User: The target is the HTH-like domain-containing protein from Thalassospira marina.

Target sequence: MNERDLVNVLNEMYEGAASGEAAVMVHLFGIKYANQIKAADTSPSRLAKLSNVPDSYGVEINKGVNLSKFVSVK

Starting antibody Fv, numbered sequentially along each chain: VH: EVHLVESGGGLVQPGRSLRLSCAASGFNFSVREMHWVRQAPGKGLEWVSDINANGGYIGYADSVKGRFTVSRDNAKNSLYLQMNSLRGEDTAIYYCAKLRTYPFPPPSSYFDVWGQGTTVTVSS VL: DIQMTQSPILLSASVGDRVTITCRASQSINHNLNWYQQRTNGSPRLLIYAASNLYSGVPSRFSGSGSGTDFTLTINSLQPDDEADYYCQQVGSNYGFTFGAGTRLEIK

Predicted starting complex, target first:
Amino acid sequence: MNERDLVNVLNEMYEGAASGEAAVMVHLFGIKYANQIKAADTSPSRLAKLSNVPDSYGVEINKGVNLSKFVSVK
Amino acid sequence: EVHLVESGGGLVQPGRSLRLSCAASGFNFSVREMHWVRQAPGKGLEWVSDINANGGYIGYADSVKGRFTVSRDNAKNSLYLQMNSLRGEDTAIYYCAKLRTYPFPPPSSYFDVWGQGTTVTVSS
Amino acid sequence: DIQMTQSPILLSASVGDRVTITCRASQSINHNLNWYQQRTNGSPRLLIYAASNLYSGVPSRFSGSGSGTDFTLTINSLQPDDEADYYCQQVGSNYGFTFGAGTRLEIK
Repeated sequence: MNERDLVNVLNEMYEGAASGEAAVMVHLFGIKYANQIKAADTSPSRLAKLSNVPDSYGVEINKGVNLSKFVSVK
Repeated sequence: EVHLVESGGGLVQPGRSLRLSCAASGFNFSVREMHWVRQAPGKGLEWVSDINANGGYIGYADSVKGRFTVSRDNAKNSLYLQMNSLRGEDTAIYYCAKLRTYPFPPPSSYFDVWGQGTTVTVSS
Repeated sequence: DIQMTQSPILLSASVGDRVTITCRASQSINHNLNWYQQRTNGSPRLLIYAASNLYSGVPSRFSGSGSGTDFTLTINSLQPDDEADYYCQQVGSNYGFTFGAGTRLEIK
């Protein structure tokens, strides 16, 4: 997956979130795609800037990436 | 109902310019990657350009690089294609298309909605 | 760069027939393959995404299969309204977006 693919997935997960779950879906993105983010020439901060999430949500993506060491998504 | 409506096509001489527009309605345009695809008379579909939701990523087919510029105005729900230095081989119907991405692994992208197209004819 | 080879170029069949259209990628694209229909004077319409997923509102007589390099669109029980051009599209990472040359389906 490249940076463009990751941005498109992030936007779909963020925009598809149920009410009150937008940040949760961004954490789940970071968990689900942690390996792809690390393998692509990109960063959580850059993915947030290229997407429709608030720019500050680069922190939320990074939290999901860090959580991926300890959890998996059902 | 989701609609995409292209406009701005016409007959032009080689070397001239045209600007195409695509007006979007019925969906949140500001969150969708948009594409231009063209079809020469009697020929197949050819991808031309893309632009992501916030304009941070732009791509072009090699055949149009340096001559065409894609842009968008999310406040106006509009996609644009500036076509400079037009050639006979640019003669086509130009479609705008909306990209969706299935987000479950493995993710995949597709064009779920197309416009009706606008015709560009480049002829002496 | 990735080439998409679509066959046949022209297909002639009768109402009720089962027909297949094939698409071959020059490199593996996993499941990143879509199928579109374009009727005469119409815009393209999505049929199948991610090789095998039927798009909402598309009749169940359409199906897609394959992965990697070899893909098939199947139309069971051909209807008169299925007369159209059919295009495959690859959407694989790092290959851009590439369409097959198309298959024209004519109804006898």

Reply: The structures and outcomes described here are a structural model's predictions, plausible but never measured.

User: Does heavy R100K leave the target bound more firmly than the starting template does?

Reply: No, less firmly, by prediction. Lysine keeps arginine's salt bridge to target Glu12, but neighboring heavy Thr101 loses its packing and backbone hydrogen bond to that glutamate. Keeping the charge evidently need not preserve the surrounding fit. The template stays.

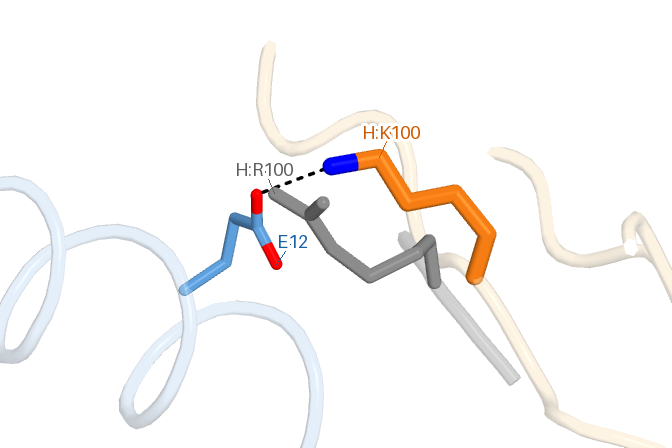
Heavy R100K beside target Glu12, with the old side chain gray, the new one orange and the target's residues blue. The close-ups each come from a single predicted structure, whose polar contacts are dashed; some don't hold up in repeat predictions, and the text doesn't count them.

User: What are heavy P103K and light F97D likely to do to binding?

Reply: Likely diminish it greatly. Heavy Pro103 packs against target Glu12 and Met13, whereas lysine lies against Val9, keeping the backbone hydrogen bond to Tyr33. Light Asp97 replaces phenylalanine's packing on target Arg4 with a salt bridge, but heavy Asp50 loses its own bridge there, so the charge pair merely changes hands. Either edit could be responsible, and neither is kept.

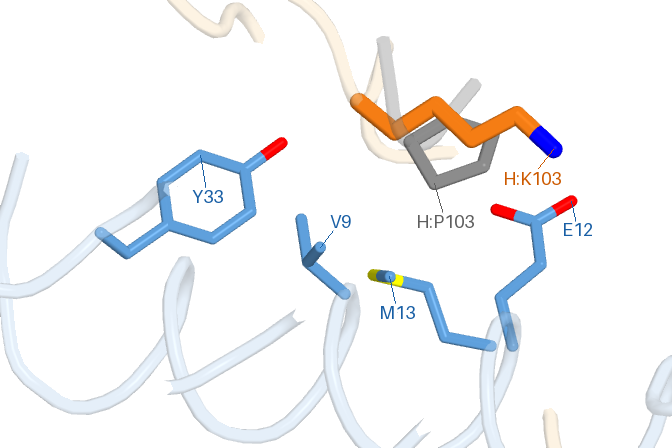
Heavy P103K with target Val9, Glu12, Met13 and Tyr33.

User: Can I order heavy L99D without worrying about losing binding?

Reply: No, binding likely drops sharply. Leucine only grazes target Asn8, and the aspartate variant yields no reliable placement, so its contacts cannot be read. Perhaps this position at the base of CDR-H3 needs a hydrophobic side chain to support the loop. Leucine stays.

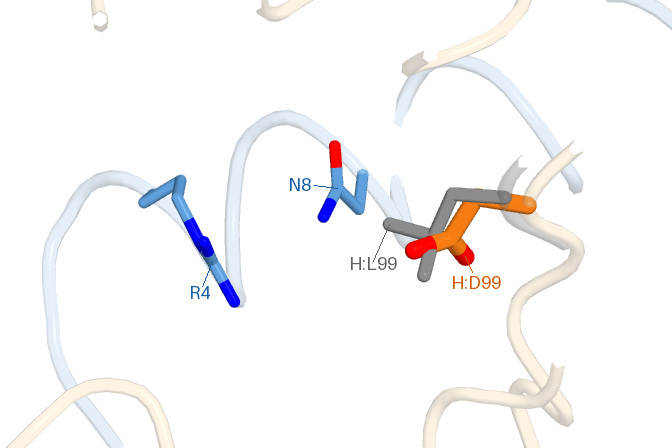
Heavy L99D with target Arg4 and Asn8.

User: Would heavy P105Y with heavy S109L be worth keeping?

Reply: No, predicted binding declines steeply. Tyrosine retains proline's packing on target Tyr33 and adds Gln36, while Leu109 brushes target Asp5 where serine had no lasting contact. However, heavy Thr101 loses its hold on target Glu12. The two larger side chains may together displace CDR-H3.

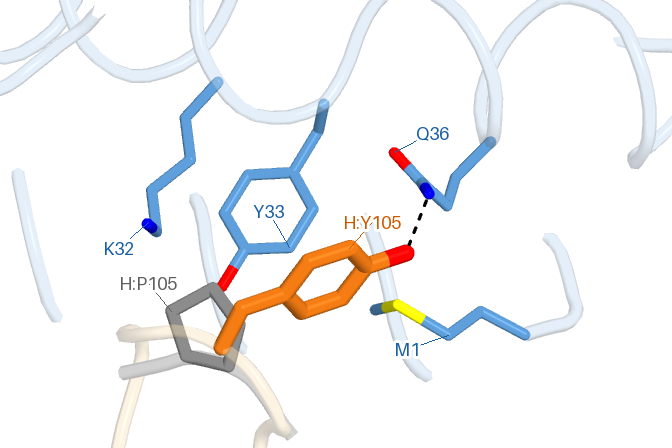
Heavy P105Y with target Met1, Lys32, Tyr33 and Gln36.

User: After heavy N54Y, does binding go down?

Reply: No, it is predicted to go up. In CDR-H2, asparagine hydrogen-bonds to the backbone of target Lys49 and Leu50. Tyrosine gives up those bonds, still packs on Leu50, and reaches target Val7 and, through a hydrogen bond, Glu3. Its ring probably covers this hydrophobic patch better. Heavy Arg32 also gains a salt bridge to target Glu15. This variant becomes the template.

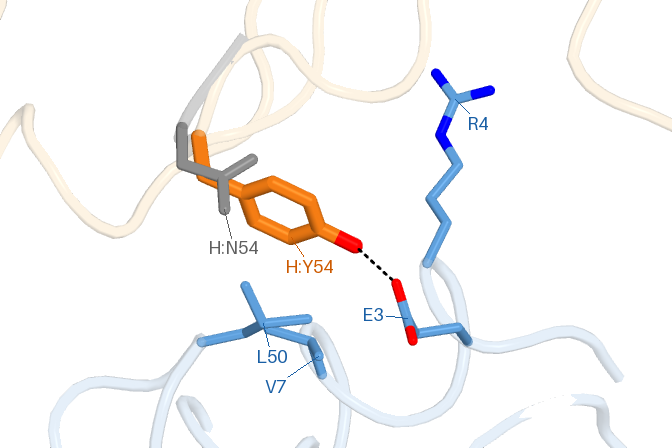
Heavy N54Y with target Glu3, Arg4, Val7 and Leu50, the old binder laid onto the new pose.

User: Does heavy A53N hold the target more firmly than this template?

Reply: No, about as firmly, in the prediction. Alanine makes no consistent contact, and asparagine adds a hydrogen bond to the backbone of target Leu50. That bond may only repay the cost of shedding water. The template is unchanged.

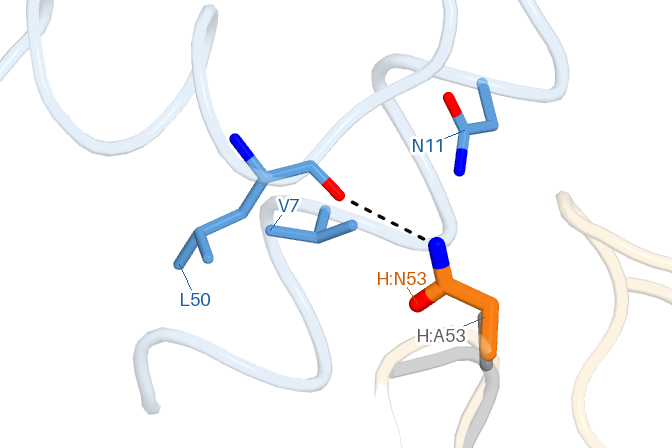
Heavy A53N with target Val7, Asn11 and Leu50.

User: What are heavy R32K, Y57F and L99S likely to do together?

Reply: Likely weaken binding a great deal. Heavy Lys32 bridges only to target Glu12, where arginine also reaches Glu15. Phe57 packs on target Glu3 and Arg4 as tyrosine does, and Ser99 loses leucine's faint touch on Asn8. Heavy Tyr54 also lets go of target Glu3 and Val7. A polar residue at 99 may again unsettle the loop, though nothing isolates it. All three are dropped.

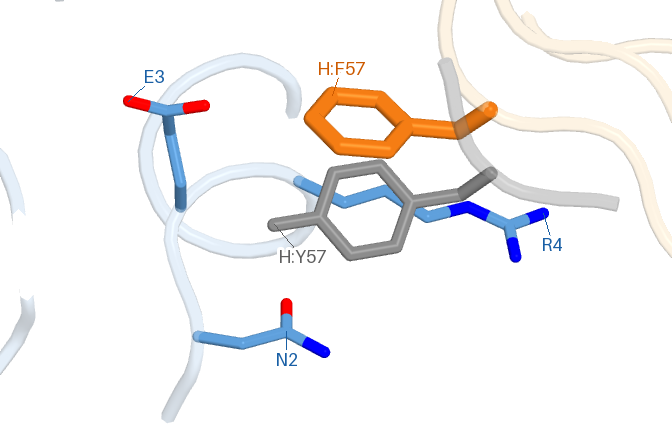
Heavy Y57F with target Asn2, Glu3 and Arg4.

User: Can I order heavy Y57F, heavy P103G and light Y95K without losing binding?

Reply: No, expect a large drop. Heavy Phe57 keeps target Arg4 but loses Glu3, and light Lys95 lacks tyrosine's slight contact with Arg4. Heavy Gly103 preserves the backbone bond to target Tyr33 but has no side chain to pack on Glu12 and Met13. Both variants replacing Pro103 fare badly, suggesting that its packing or rigidity matters, although both carry other edits. The template stays.

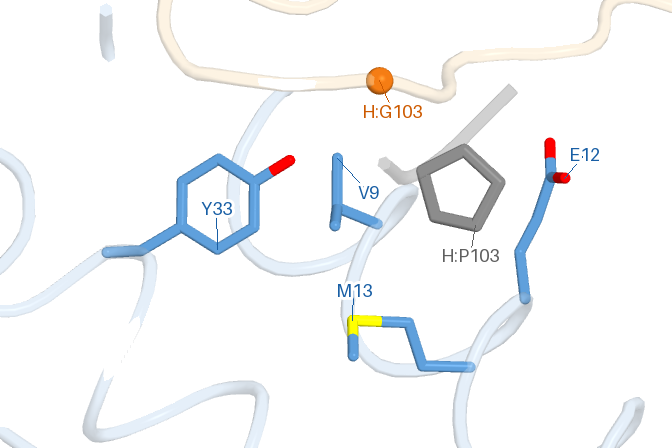
Heavy P103G with target Val9, Glu12, Met13 and Tyr33.

User: Would heavy R32K, L99V and P105S be worth adopting?

Reply: No, modelled binding declines. Heavy Lys32 keeps both salt bridges this time, and Val99 skims target Glu12 instead of Asn8. Ser105 swaps proline's packing on target Lys32 for a hydrogen bond, while heavy Arg100 stops packing on target Glu12. Reduced packing may be the cost, but it cannot be assigned to one edit.

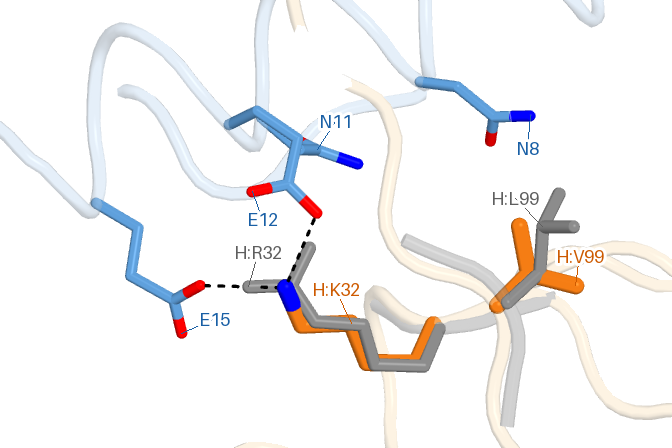
Heavy R32K and L99V with target Asn8, Asn11, Glu12 and Glu15.

User: After heavy V31L, heavy Y54F and light Y95S, does binding go down?

Reply: Yes, it is predicted to. Heavy Leu31 keeps valine's packing on target Asn11 and Asn52, adding Glu15 and a backbone bond to Asn11. Heavy Phe54, lacking the hydroxyl, leaves target Glu3 and Val7 and lies along Leu50, Ser51 and Asn52. Light Ser95 loses the marginal contact with target Arg4. These mixed changes do not clearly explain the decline, and none is carried forward.

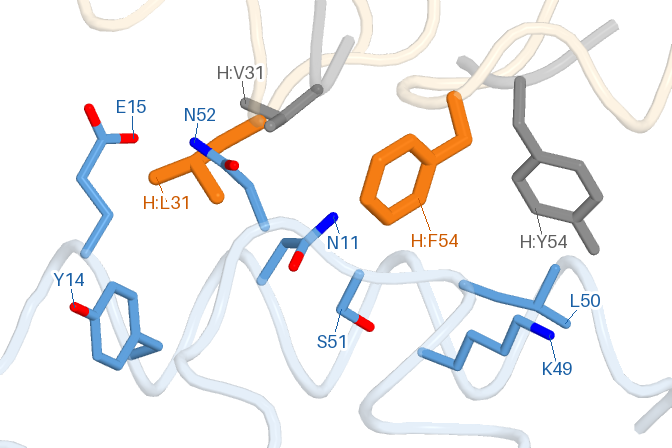
Heavy V31L and Y54F with target Asn11, Tyr14, Glu15, Lys49, Leu50, Ser51 and Asn52.

User: Do heavy V31A, A53N and P105I leave the target more firmly bound?

Reply: Yes, more firmly, as computed. Heavy Ala31 keeps valine's contacts, adds target Glu15, and forms backbone hydrogen bonds with Asn11 and Asn52, perhaps because a smaller side chain lets CDR-H1 approach. Heavy Asn53 again bonds to the target's Leu50 backbone. Ile105 spreads across target Lys32, Tyr33 and Gln36, where proline meets only Lys32. Since A53N alone changes little, the gain probably involves the other edits. All three enter the template.

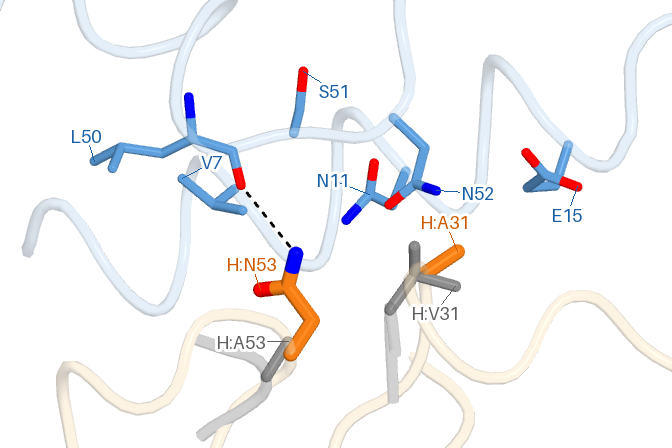
Heavy V31A and A53N with target Val7, Asn11, Glu15, Leu50, Ser51 and Asn52.

User: What are heavy G56Y and F104L likely to do to binding?

Reply: Likely enhance it. Heavy Tyr56 packs on target Leu50, where glycine offers no stable contact. Leu104 keeps phenylalanine's backbone bond to target Tyr33. Heavy Tyr54 moves its hydrogen bond from target Glu3 to Asn52, and heavy Tyr57 picks up Glu3. Extra cover over Leu50 is a plausible cause, though the edits are not separated. Both join the template.

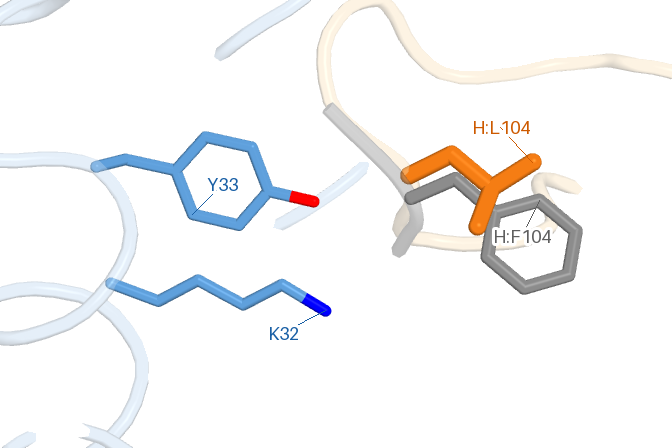
Heavy F104L with target Lys32 and Tyr33.

User: Can I order heavy T101V without losing binding?

Reply: Yes, binding should hold steady. The similarly shaped valine keeps the packing on target Asn8 and Val9 and the backbone bond to Glu12, and also packs on Glu12. Light Ser93 loses its hydrogen bond to target Asp5. Threonine's hydroxyl seems dispensable, but with no gain the template keeps it.

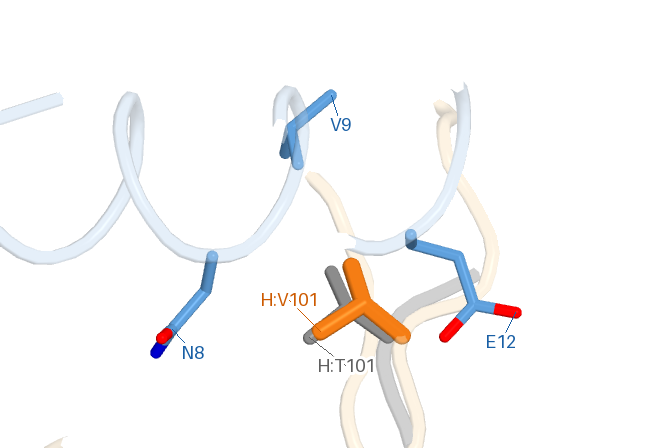
Heavy T101V with target Asn8, Val9 and Glu12.

User: Would heavy Y57F, heavy R100K and light S93T be worth keeping?

Reply: No, predicted binding declines. Heavy Phe57 packs on target Glu3 and Arg4 but cannot make tyrosine's hydrogen bond to Glu3. Lys100 retains arginine's contacts with target Glu12, yet heavy Thr101 again loses its backbone bond there. Light Thr93 keeps serine's bond to target Asp5 and adds packing. The lost hydrogen bonds may jointly outweigh that addition.

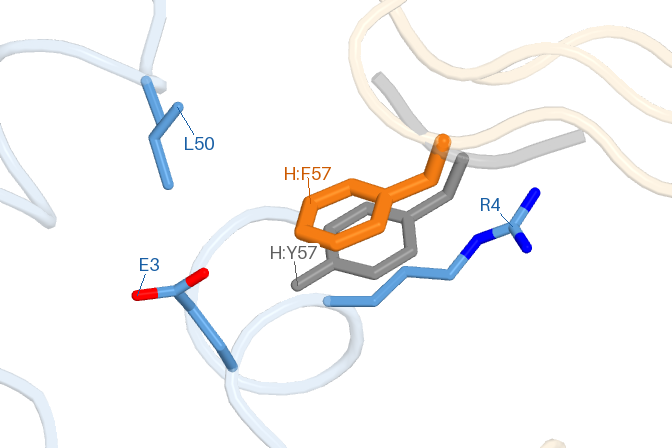
Heavy Y57F with target Glu3, Arg4 and Leu50.

User: After heavy N28T and R100K, does binding go down?

Reply: No, it is predicted to stay about level. Heavy Thr28 packs on and hydrogen-bonds to target Glu15 just as asparagine does. Lys100 keeps its salt bridge to target Glu12, heavy Thr101 loses its backbone bond once more, and heavy Ala31 gains packing on target Asn11. Losing that bond is therefore not always costly, and the contacts leave unclear why. The template stays.

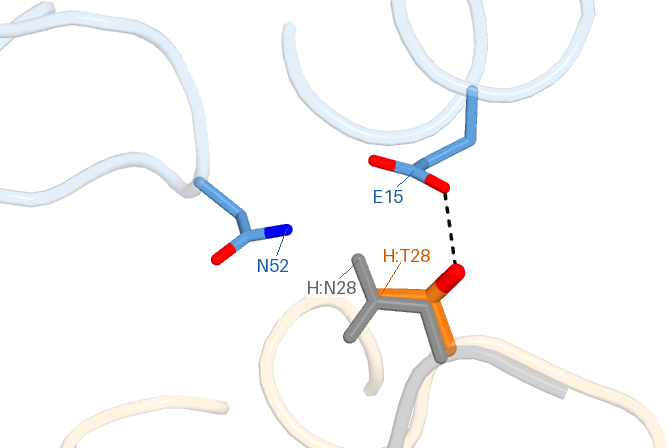
Heavy N28T with target Glu15 and Asn52.

User: Which design is best overall, and what does this target want?

Reply: The best carries heavy V31A, A53N, N54Y, G56Y, F104L and P105I. It is predicted to bind far better than the start, with a confidently modelled interface.

Its sequence: VH: EVHLVESGGGLVQPGRSLRLSCAASGFNFSAREMHWVRQAPGKGLEWVSDINNYGYYIGYADSVKGRFTVSRDNAKNSLYLQMNSLRGEDTAIYYCAKLRTYPLIPPSSYFDVWGQGTTVTVSS VL: DIQMTQSPILLSASVGDRVTITCRASQSINHNLNWYQQRTNGSPRLLIYAASNLYSGVPSRFSGSGSGTDFTLTINSLQPDDEADYYCQQVGSNYGFTFGAGTRLEIK

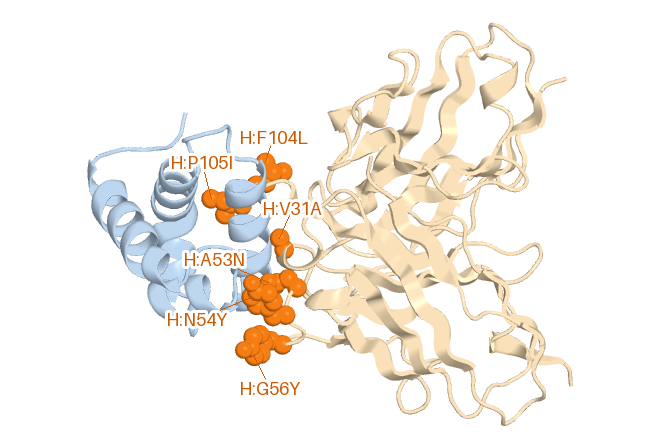
The final complex, with the target pale blue, the binder pale orange and the side chains that differ from the start as orange spheres.

The predictions favor complementary charges along the target's first helix: heavy Glu33 and Asp50 against target Arg4, and heavy Arg32 and Arg100 against target Glu12. Around target Leu50 they favor aromatic cover from heavy Tyr54, the only gain isolated to one edit, with Tyr56 alongside. Heavy Tyr57 supplies a hydroxyl for target Glu3, and a small heavy residue 31 appears to suit target Asn11 and Asn52.

In CDR-H3, they favor threonine or valine at 101 against target Asn8 and Val9, proline at 103 against Met13, and isoleucine at 105 across Lys32, Tyr33 and Gln36. They argue against aspartate at heavy 99 and, less firmly, lysine at 100. Replacing heavy Pro103 or removing heavy Tyr57's hydroxyl also looks best avoided, though that evidence comes only from combined edits.